Q: The target is a STAS/SEC14 domain-containing protein from Chloroflexota: MKPITLTDNEYIVVEYLPDRKCIRHEIRKPIGGQVLRDALNSGTEALKKYGACKWISDDRKNGELSAEDREWGFNDWNRRTIEAGWKYWALVVPEAIIAAGSMIPTINMLYELGLRVMVFSTAEEAFAWLEKMQA

The starting binder is a nanobody, numbered sequentially along its chain: QVQLQESGGGLVQAGGSLRLSCAASGSGVSSAILGWYRQAPGKEREFVAAIRWSGITGYRDSVKGRFTISRDNAKNTVYLQMNSLKPEDTAVYYCAASLFAAGRLYTYWGQGTQVTVSS

Predicted starting complex, target first:
């Protein structure tokens, strides 16, 4: 089945993948503000609409988030999206971020609380991992 | 920025109990996952327990049944009740706050509090 486009602009594409029951986004260049919020919210609504629990974030080309965008994520989007059924998060980031190991403590804490996170340097590995996860 | 201040560490005999506290302040703490890690000399820092704002908890297998994590959302304070302590629980215990936003993961740490369990 073809991907369902939820958001598509110069900064980001957000899709629902019916064959995988998965939300996917790919950041094309540094994104923030309302453009970011609208894109992420479209994915959150799709989790609810399609009863999905898997999300691939390809954030390799993103920049640093502003304080305002971090606050929105922390205080609004995260909770709503977990409550929408989000259970598995495959995060694709540059290899240098993986090598630093700075994400591991948060990954471990999220895992113990039911949001299974795994970090990859390629989208192919992220898809392979999610294929093994049960809904 | 998130700031974390631990208290409650000390010296205790095997079989004894301690209660650790961690006061959290700063942006996002009410939505943060709060928890505890520990690090024994010469070992890597390891997960102990975590709690979400909703009260959902998770524990390292070796502490289940002995340790209880709880949080007071009004005070943004997390507690670790440690019962039936063993010498292998000896470590510096670190409070941790985990947050994420738009594909970024953030971990904030306290300064640590020493727990020593003597046989």
């Amino acid at each position: 089945m073809k991907p369902i486009t939820l958001t598509d602009n110069e900064y980001i594409v957000v899709e629902y993948l019916p064959d995988r029951k998965c939300i996917r986004h790919e950041i094309r260049k540094p994104i923030g503000g309302q453009v970011l919020r609208d894109a992420l919210n479209s994915g959150t609504e799709a989790l609810k609409k399609y009863g999905a629990c898997k999300w691939i974030s390809d954030d390799r080309k993103n920049g640093e988030l502003s304080a305002e965008d971090r606050e929105w994520g922390f205080n609004d989007w995260n909770r709503r999206t977990i409550e929408a059924g989000w259970k598995y998060w495959a995060l694709v980031v540059p290899e240098a971020i993986i090598a630093a190991g700075s994400m591991i403590p948060t990954i471990n804490m999220l895992y113990e609380l039911g949001l299974r996170v795994m970090v990859f340097s390629t989208a192919e590995e992220a898809f392979a991992w999610l294929e093994k996860m049960q809904a | 920025q998130v700031q974390l201040q631990e208290s409650g560490g000390g010296l205790v005999q095997a079989g004894g109990s301690l209660r650790l506290s961690c006061a959290a302040s700063g942006s996002g703490v009410s939505s943060a996952i709060l928890g505890w890690y520990r690090q024994a000399p010469g070992k890597e820092r390891e997960f102990v327990a975590a709690i979400r704002w909703s009260g959902i908890t998770g524990y390292r297998d070796s502490v289940k049944g002995r340790f209880t994590i709880s949080r007071d959302n009004a005070k943004n304070t997390v507690y670790l009740q440690m019962n039936s302590l063993k010498p292998e629980d000896t470590a510096v215990y670190y409070c941790a706050a985990s947050l994420f936003a738009a594909g970024r993961l953030y971990t904030y740490w306290g300064q640590g509090t020493q727990v020593t369990v003597s046989s």

A: Every structure and outcome here comes from comparing computed models of the complex, not from measurement.

Q: The binder's Phe100, in CDR3, nestles among the target's Asn78, Ile82, Trp86, Trp89, Leu110 and Leu115. Is predicted binding weaker or stronger with F100A?

A: Weaker, so the starting design remains the template. The variant cannot be placed reliably on the target, but a methyl group probably leaves this largely hydrophobic pocket underfilled.

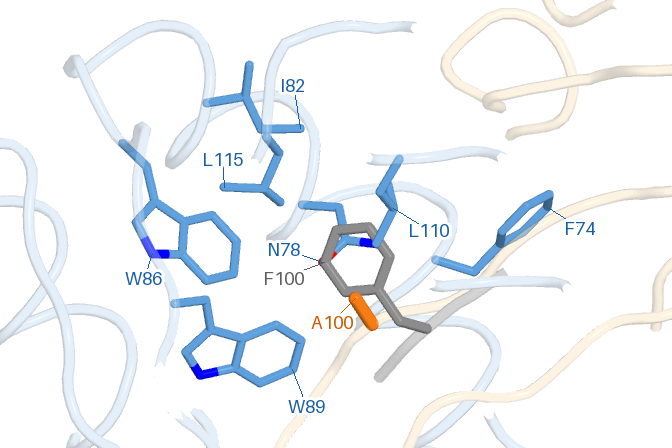
F100A, with the old side chain in gray, the new one in orange, and target residues including Trp86, Trp89 and Leu110 in blue. The close-ups each come from a single predicted structure, whose polar contacts are dashed; the discussion ignores those that don't recur across predictions.

Q: Ser98, in CDR3, hydrogen-bonds to the target's Thr106 and rests against it and Met109. Does S98A help or hurt predicted binding?

A: It helps, and this design becomes the template. Alanine keeps both neighbors without the hydrogen bond, and the binder's Ser31 also loses its bond to the target's Phe74 backbone. A small nonpolar group may suit this spot better than a hydroxyl that must shed water.

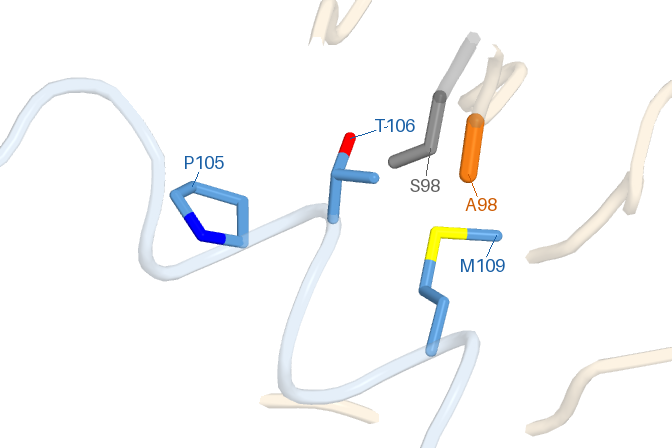
S98A beside the target's Pro105, Thr106 and Met109.

Q: Phe100 still occupies its pocket, where it also meets the target's Trp77. Is F100H likely to make the binder stickier?

A: No, it is predicted to be far less sticky. Histidine keeps a backbone hydrogen bond to the target's Asn78 and adds another bond to that residue, but loses Trp77, Ile82, Leu110 and Leu115. Burying a polar ring in such greasy surroundings probably costs more than the new bond repays.

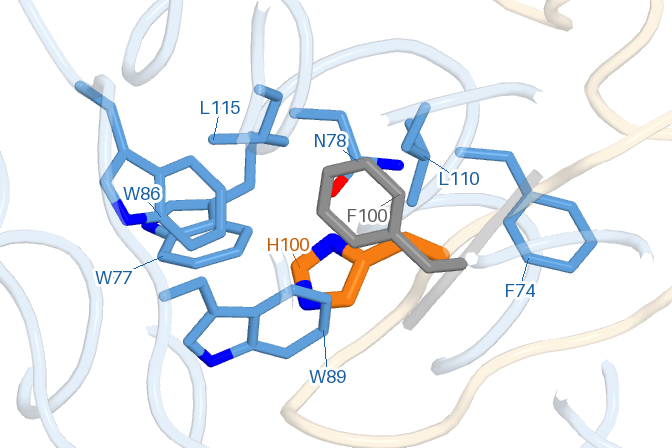
F100H among target residues including Asn78, Trp86 and Trp89.

Q: Consider A98Q, replacing the alanine next to the target's Thr106 and Met109. Does it raise, lower or preserve binding?

A: It lowers predicted binding sharply, so Ala98 stays. No dependable arrangement of the complex emerges, though glutamine is plausibly too long and polar for a site that prefers alanine even to serine.

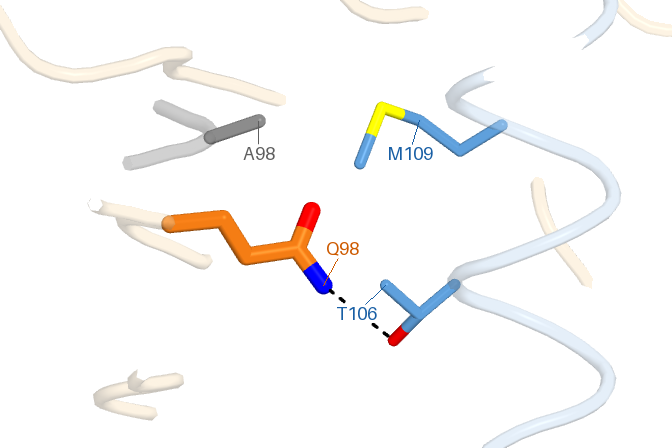
A98Q with the target's Thr106 and Met109.

Q: Ile56, in CDR2, only grazes the target's Leu113. Weaker or stronger with I56V?

A: Neither, in the prediction, and the template is unchanged. Valine grazes the same residue, which the binder's Arg52 now contacts too. The trimmed carbon apparently contributes little at this edge of the interface.

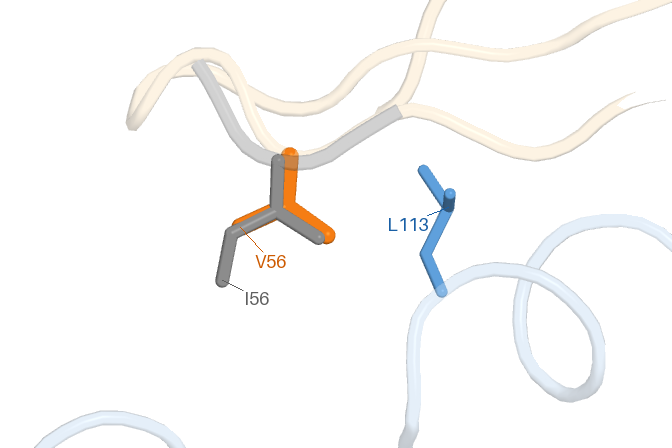
I56V near the target's Leu113.

Q: Tyr106, in CDR3, lies against the target's Arg70 and Phe74, and its backbone hydrogen-bonds to the target's Thr106. Does Y106K help or hurt?

A: It hurts modelled binding badly and is dropped. Lysine retains only a faint contact with Thr106. Nearby, the binder's Ala98, Phe100 and Ala101 lose the target's Met109, Ile82 and Arg70, respectively. The flat ring may brace the whole loop, whereas lysine is flexible and brings a positive charge near Arg70.

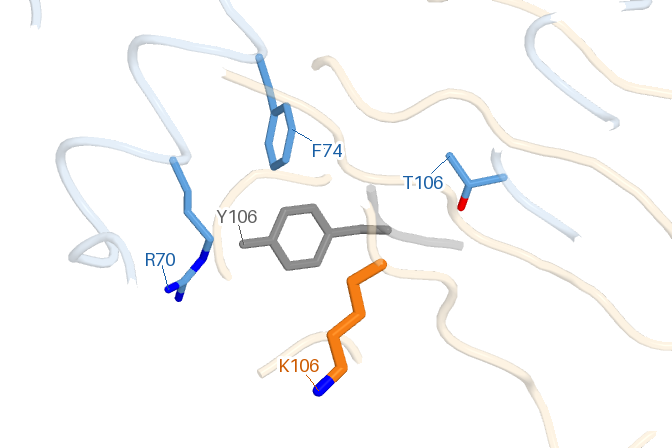
Y106K with the target's Arg70, Phe74 and Thr106.

Q: Gly103, in CDR3, makes a backbone hydrogen bond to the target's Asp59. Is G103L likely to make the binder stickier?

A: No, it is expected to be less sticky, so glycine stays. Leucine reaches the target's His25, Ile27, Asp59 and Leu65, but the hydrogen bond disappears and the binder's neighboring Ala102 changes partners. The loop seems to shift to make room, so added contact need not mean a better fit.

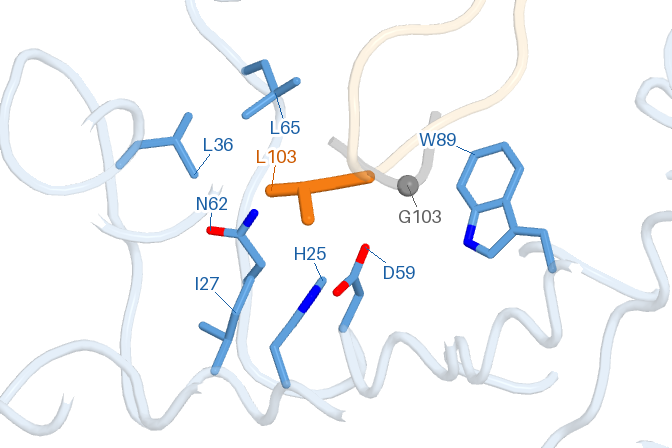
G103L among target residues including His25, Ile27, Asp59 and Leu65.

Q: Consider G35L, at a CDR1 glycine that just brushes the target's Met109. Does it raise, lower or preserve binding?

A: It greatly lowers computed binding and is set aside. The variant's position on the target is uncertain. Leucine may crowd Met109 or the binder's own side chains around it.

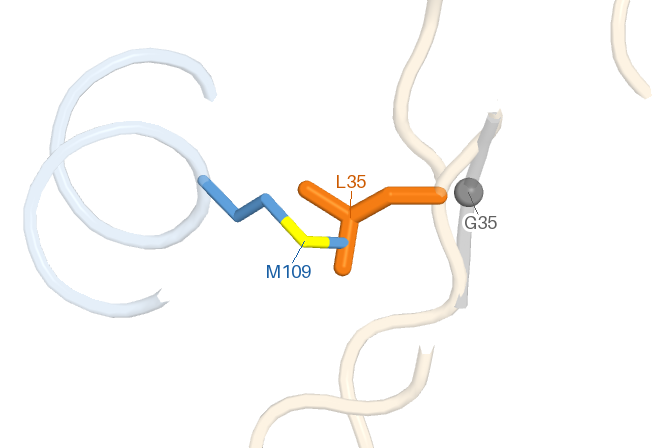
G35L laid onto the template's pose, beside the target's Met109.

Q: Back to the binder's Phe100, in the pocket lined by the target's Trp86 and Trp89. Weaker or stronger with F100P?

A: Weaker, by prediction, and the template holds. Proline keeps the target's Asn78, Trp89 and Leu110 but misses Trp77, Ile82, Trp86 and Leu115, while contacts around CDR1 rearrange. Like alanine, it is probably too short to fill the pocket. Both fare better than histidine, suggesting that polarity matters as well as size.

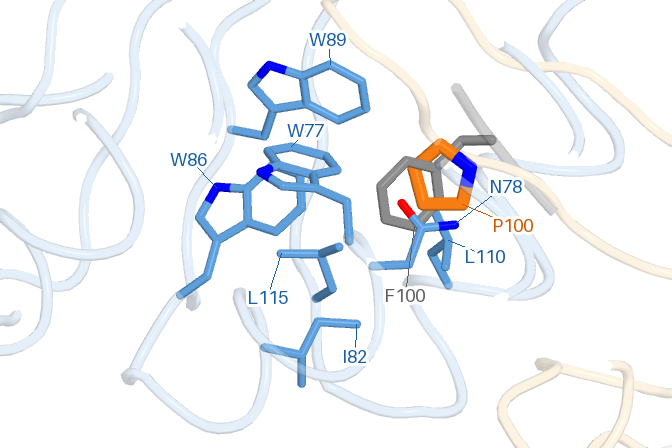
F100P with target residues including Asn78, Trp89 and Leu110.

Q: At that same pocket phenylalanine, does F100W help or hurt?

A: It helps predicted binding and joins S98A in the template. Tryptophan keeps the backbone hydrogen bond to the target's Asn78, adds another bond to it, and contacts Ile82, Trp86, Trp89 and Leu110. Histidine also gains a bond to Asn78, so the advantage probably lies in pairing that bond with a broad hydrophobic ring.

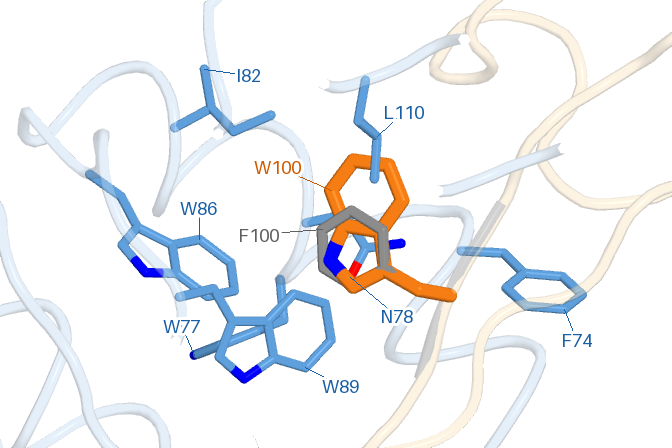
F100W among target residues including Asn78, Ile82, Trp86 and Trp89.

Q: Ile33, in CDR1, leans on the target's Met109, Leu110 and Leu113. Is I33V likely to make the binder stickier?

A: No, predicted binding is about the same, and the substitution is not kept. Valine reaches the same residues, so a smaller branched side chain seems sufficient. The binder's Ser31 loses contact with the target's Arg79, and its Trp53 loses a hydrogen bond to the target's Glu83, without evident net cost.

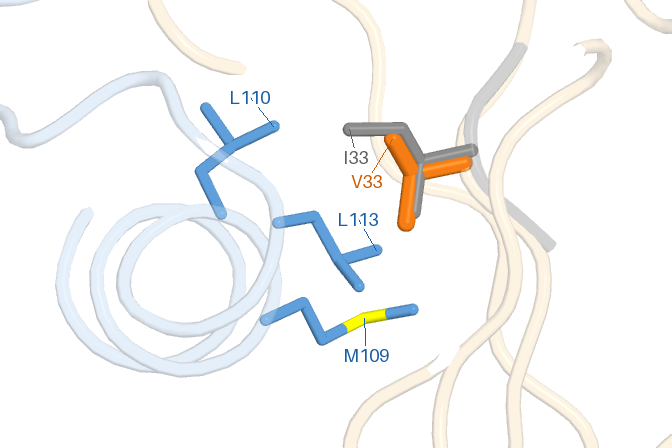
I33V beside the target's Met109, Leu110 and Leu113.

Q: Consider I56V again, now with Trp100 in the template and Ile56 still skimming the target's Leu113. Does it raise, lower or preserve binding?

A: It preserves modelled binding, and the template keeps isoleucine. Valine makes the same marginal contact, again suggesting that this position carries little of the interface.

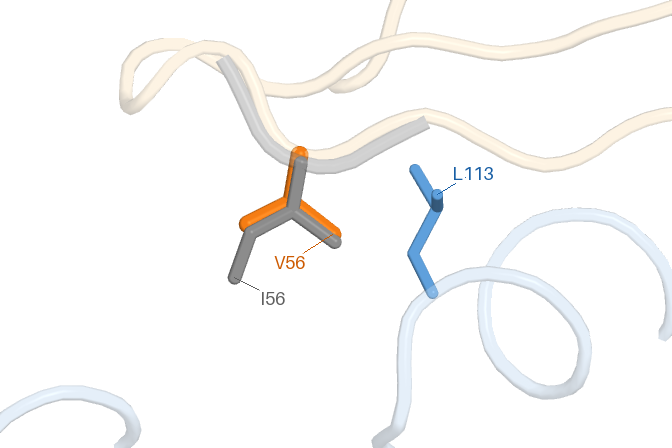
I56V with the target's Leu113.

Q: The binder's Ile33 still sits against the target's Met109, Leu110 and Leu113. Weaker or stronger with I33P?

A: Much stronger in the prediction, making this design the template. Proline keeps only Leu113, while the binder's Ala96 and Leu105 lose the target's Met109 and Ile107, respectively. The contacts do not explain the gain. One possibility is that proline's ring holds CDR1 in a favorable shape, as neither isoleucine nor valine can.

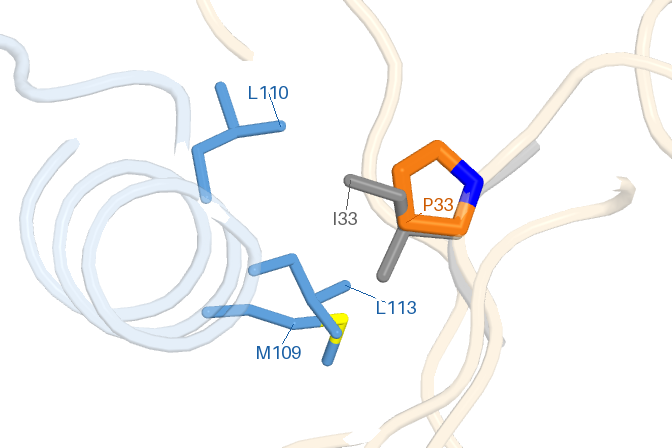
I33P beside the target's Met109, Leu110 and Leu113.

Q: Ile51, in CDR2, has only glancing contact with the target's Leu113. Does I51M help or hurt?

A: Neither, as computed, so isoleucine stays. Methionine hardly reaches Leu113 either, and its extra length apparently finds nothing useful to engage.

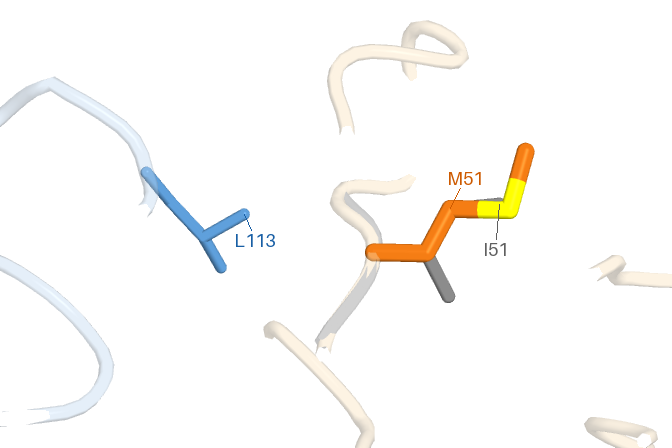
I51M near the target's Leu113.

Q: Ser27, in CDR1, touches the target's Glu71 and hydrogen-bonds to its Asn75. Is S27T likely to make the binder stickier?

A: No, binding is expected to stay about level, and serine remains. Threonine keeps both interactions and also meets the target's Phe74. Either hydroxyl can presumably serve Asn75, while the added methyl seems to matter little.

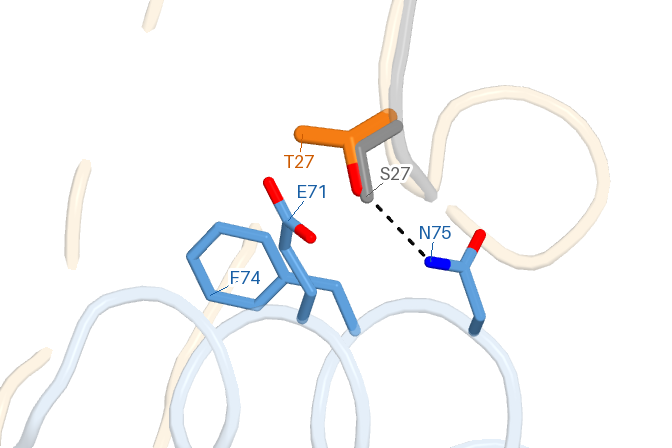
S27T with the target's Glu71, Phe74 and Asn75.

Q: Which design comes out best overall?

A: The one carrying S98A, F100W and I33P, which is predicted to bind far better than the start, with a confidently modelled interface: QVQLQESGGGLVQAGGSLRLSCAASGSGVSSAPLGWYRQAPGKEREFVAAIRWSGITGYRDSVKGRFTISRDNAKNTVYLQMNSLKPEDTAVYYCAAALWAAGRLYTYWGQGTQVTVSS

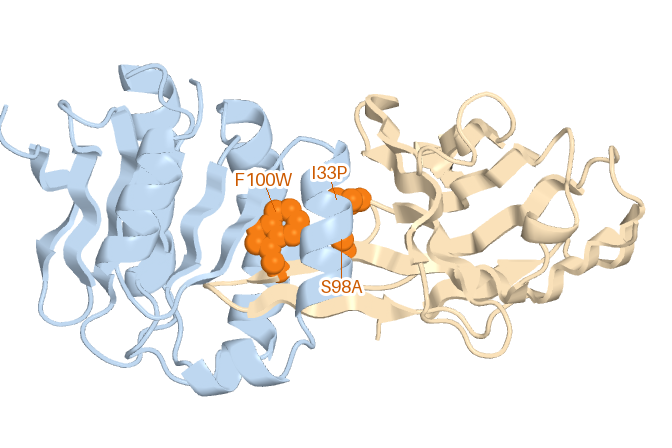
The whole final complex, with the target in pale blue, the binder in pale orange, and the side chains of Pro33, Ala98 and Trp100 as orange spheres.

Q: What does this target want from a binder?

A: The predictions favor a close, mostly hydrophobic fit led by CDR3. Binder position 100 does best with a large aromatic, especially tryptophan, which fills the pocket around the target's Trp86 and Trp89 and hydrogen-bonds to Asn78. Binder position 106 favors tyrosine, lying against the target's Arg70 and Phe74. Position 98 favors a small nonpolar side chain, position 33 favors proline, and positions 35 and 103 prefer glycine to leucine.

The binder's framework residues Tyr37, Phe47 and Trp109 cover the target helix around Pro105 and Met109, and its Trp53 meets the target's Arg79, Ile82 and Glu83, though no substitution tests their importance. Conservative changes at binder positions 27, 51 and 56 make little predicted difference.

The models disfavor a small or polar residue at 100, lysine at 106, and added bulk at 35, 98 or 103. An extra hydrogen bond or contact appears worthwhile only when the side chain also suits the space and chemistry around it.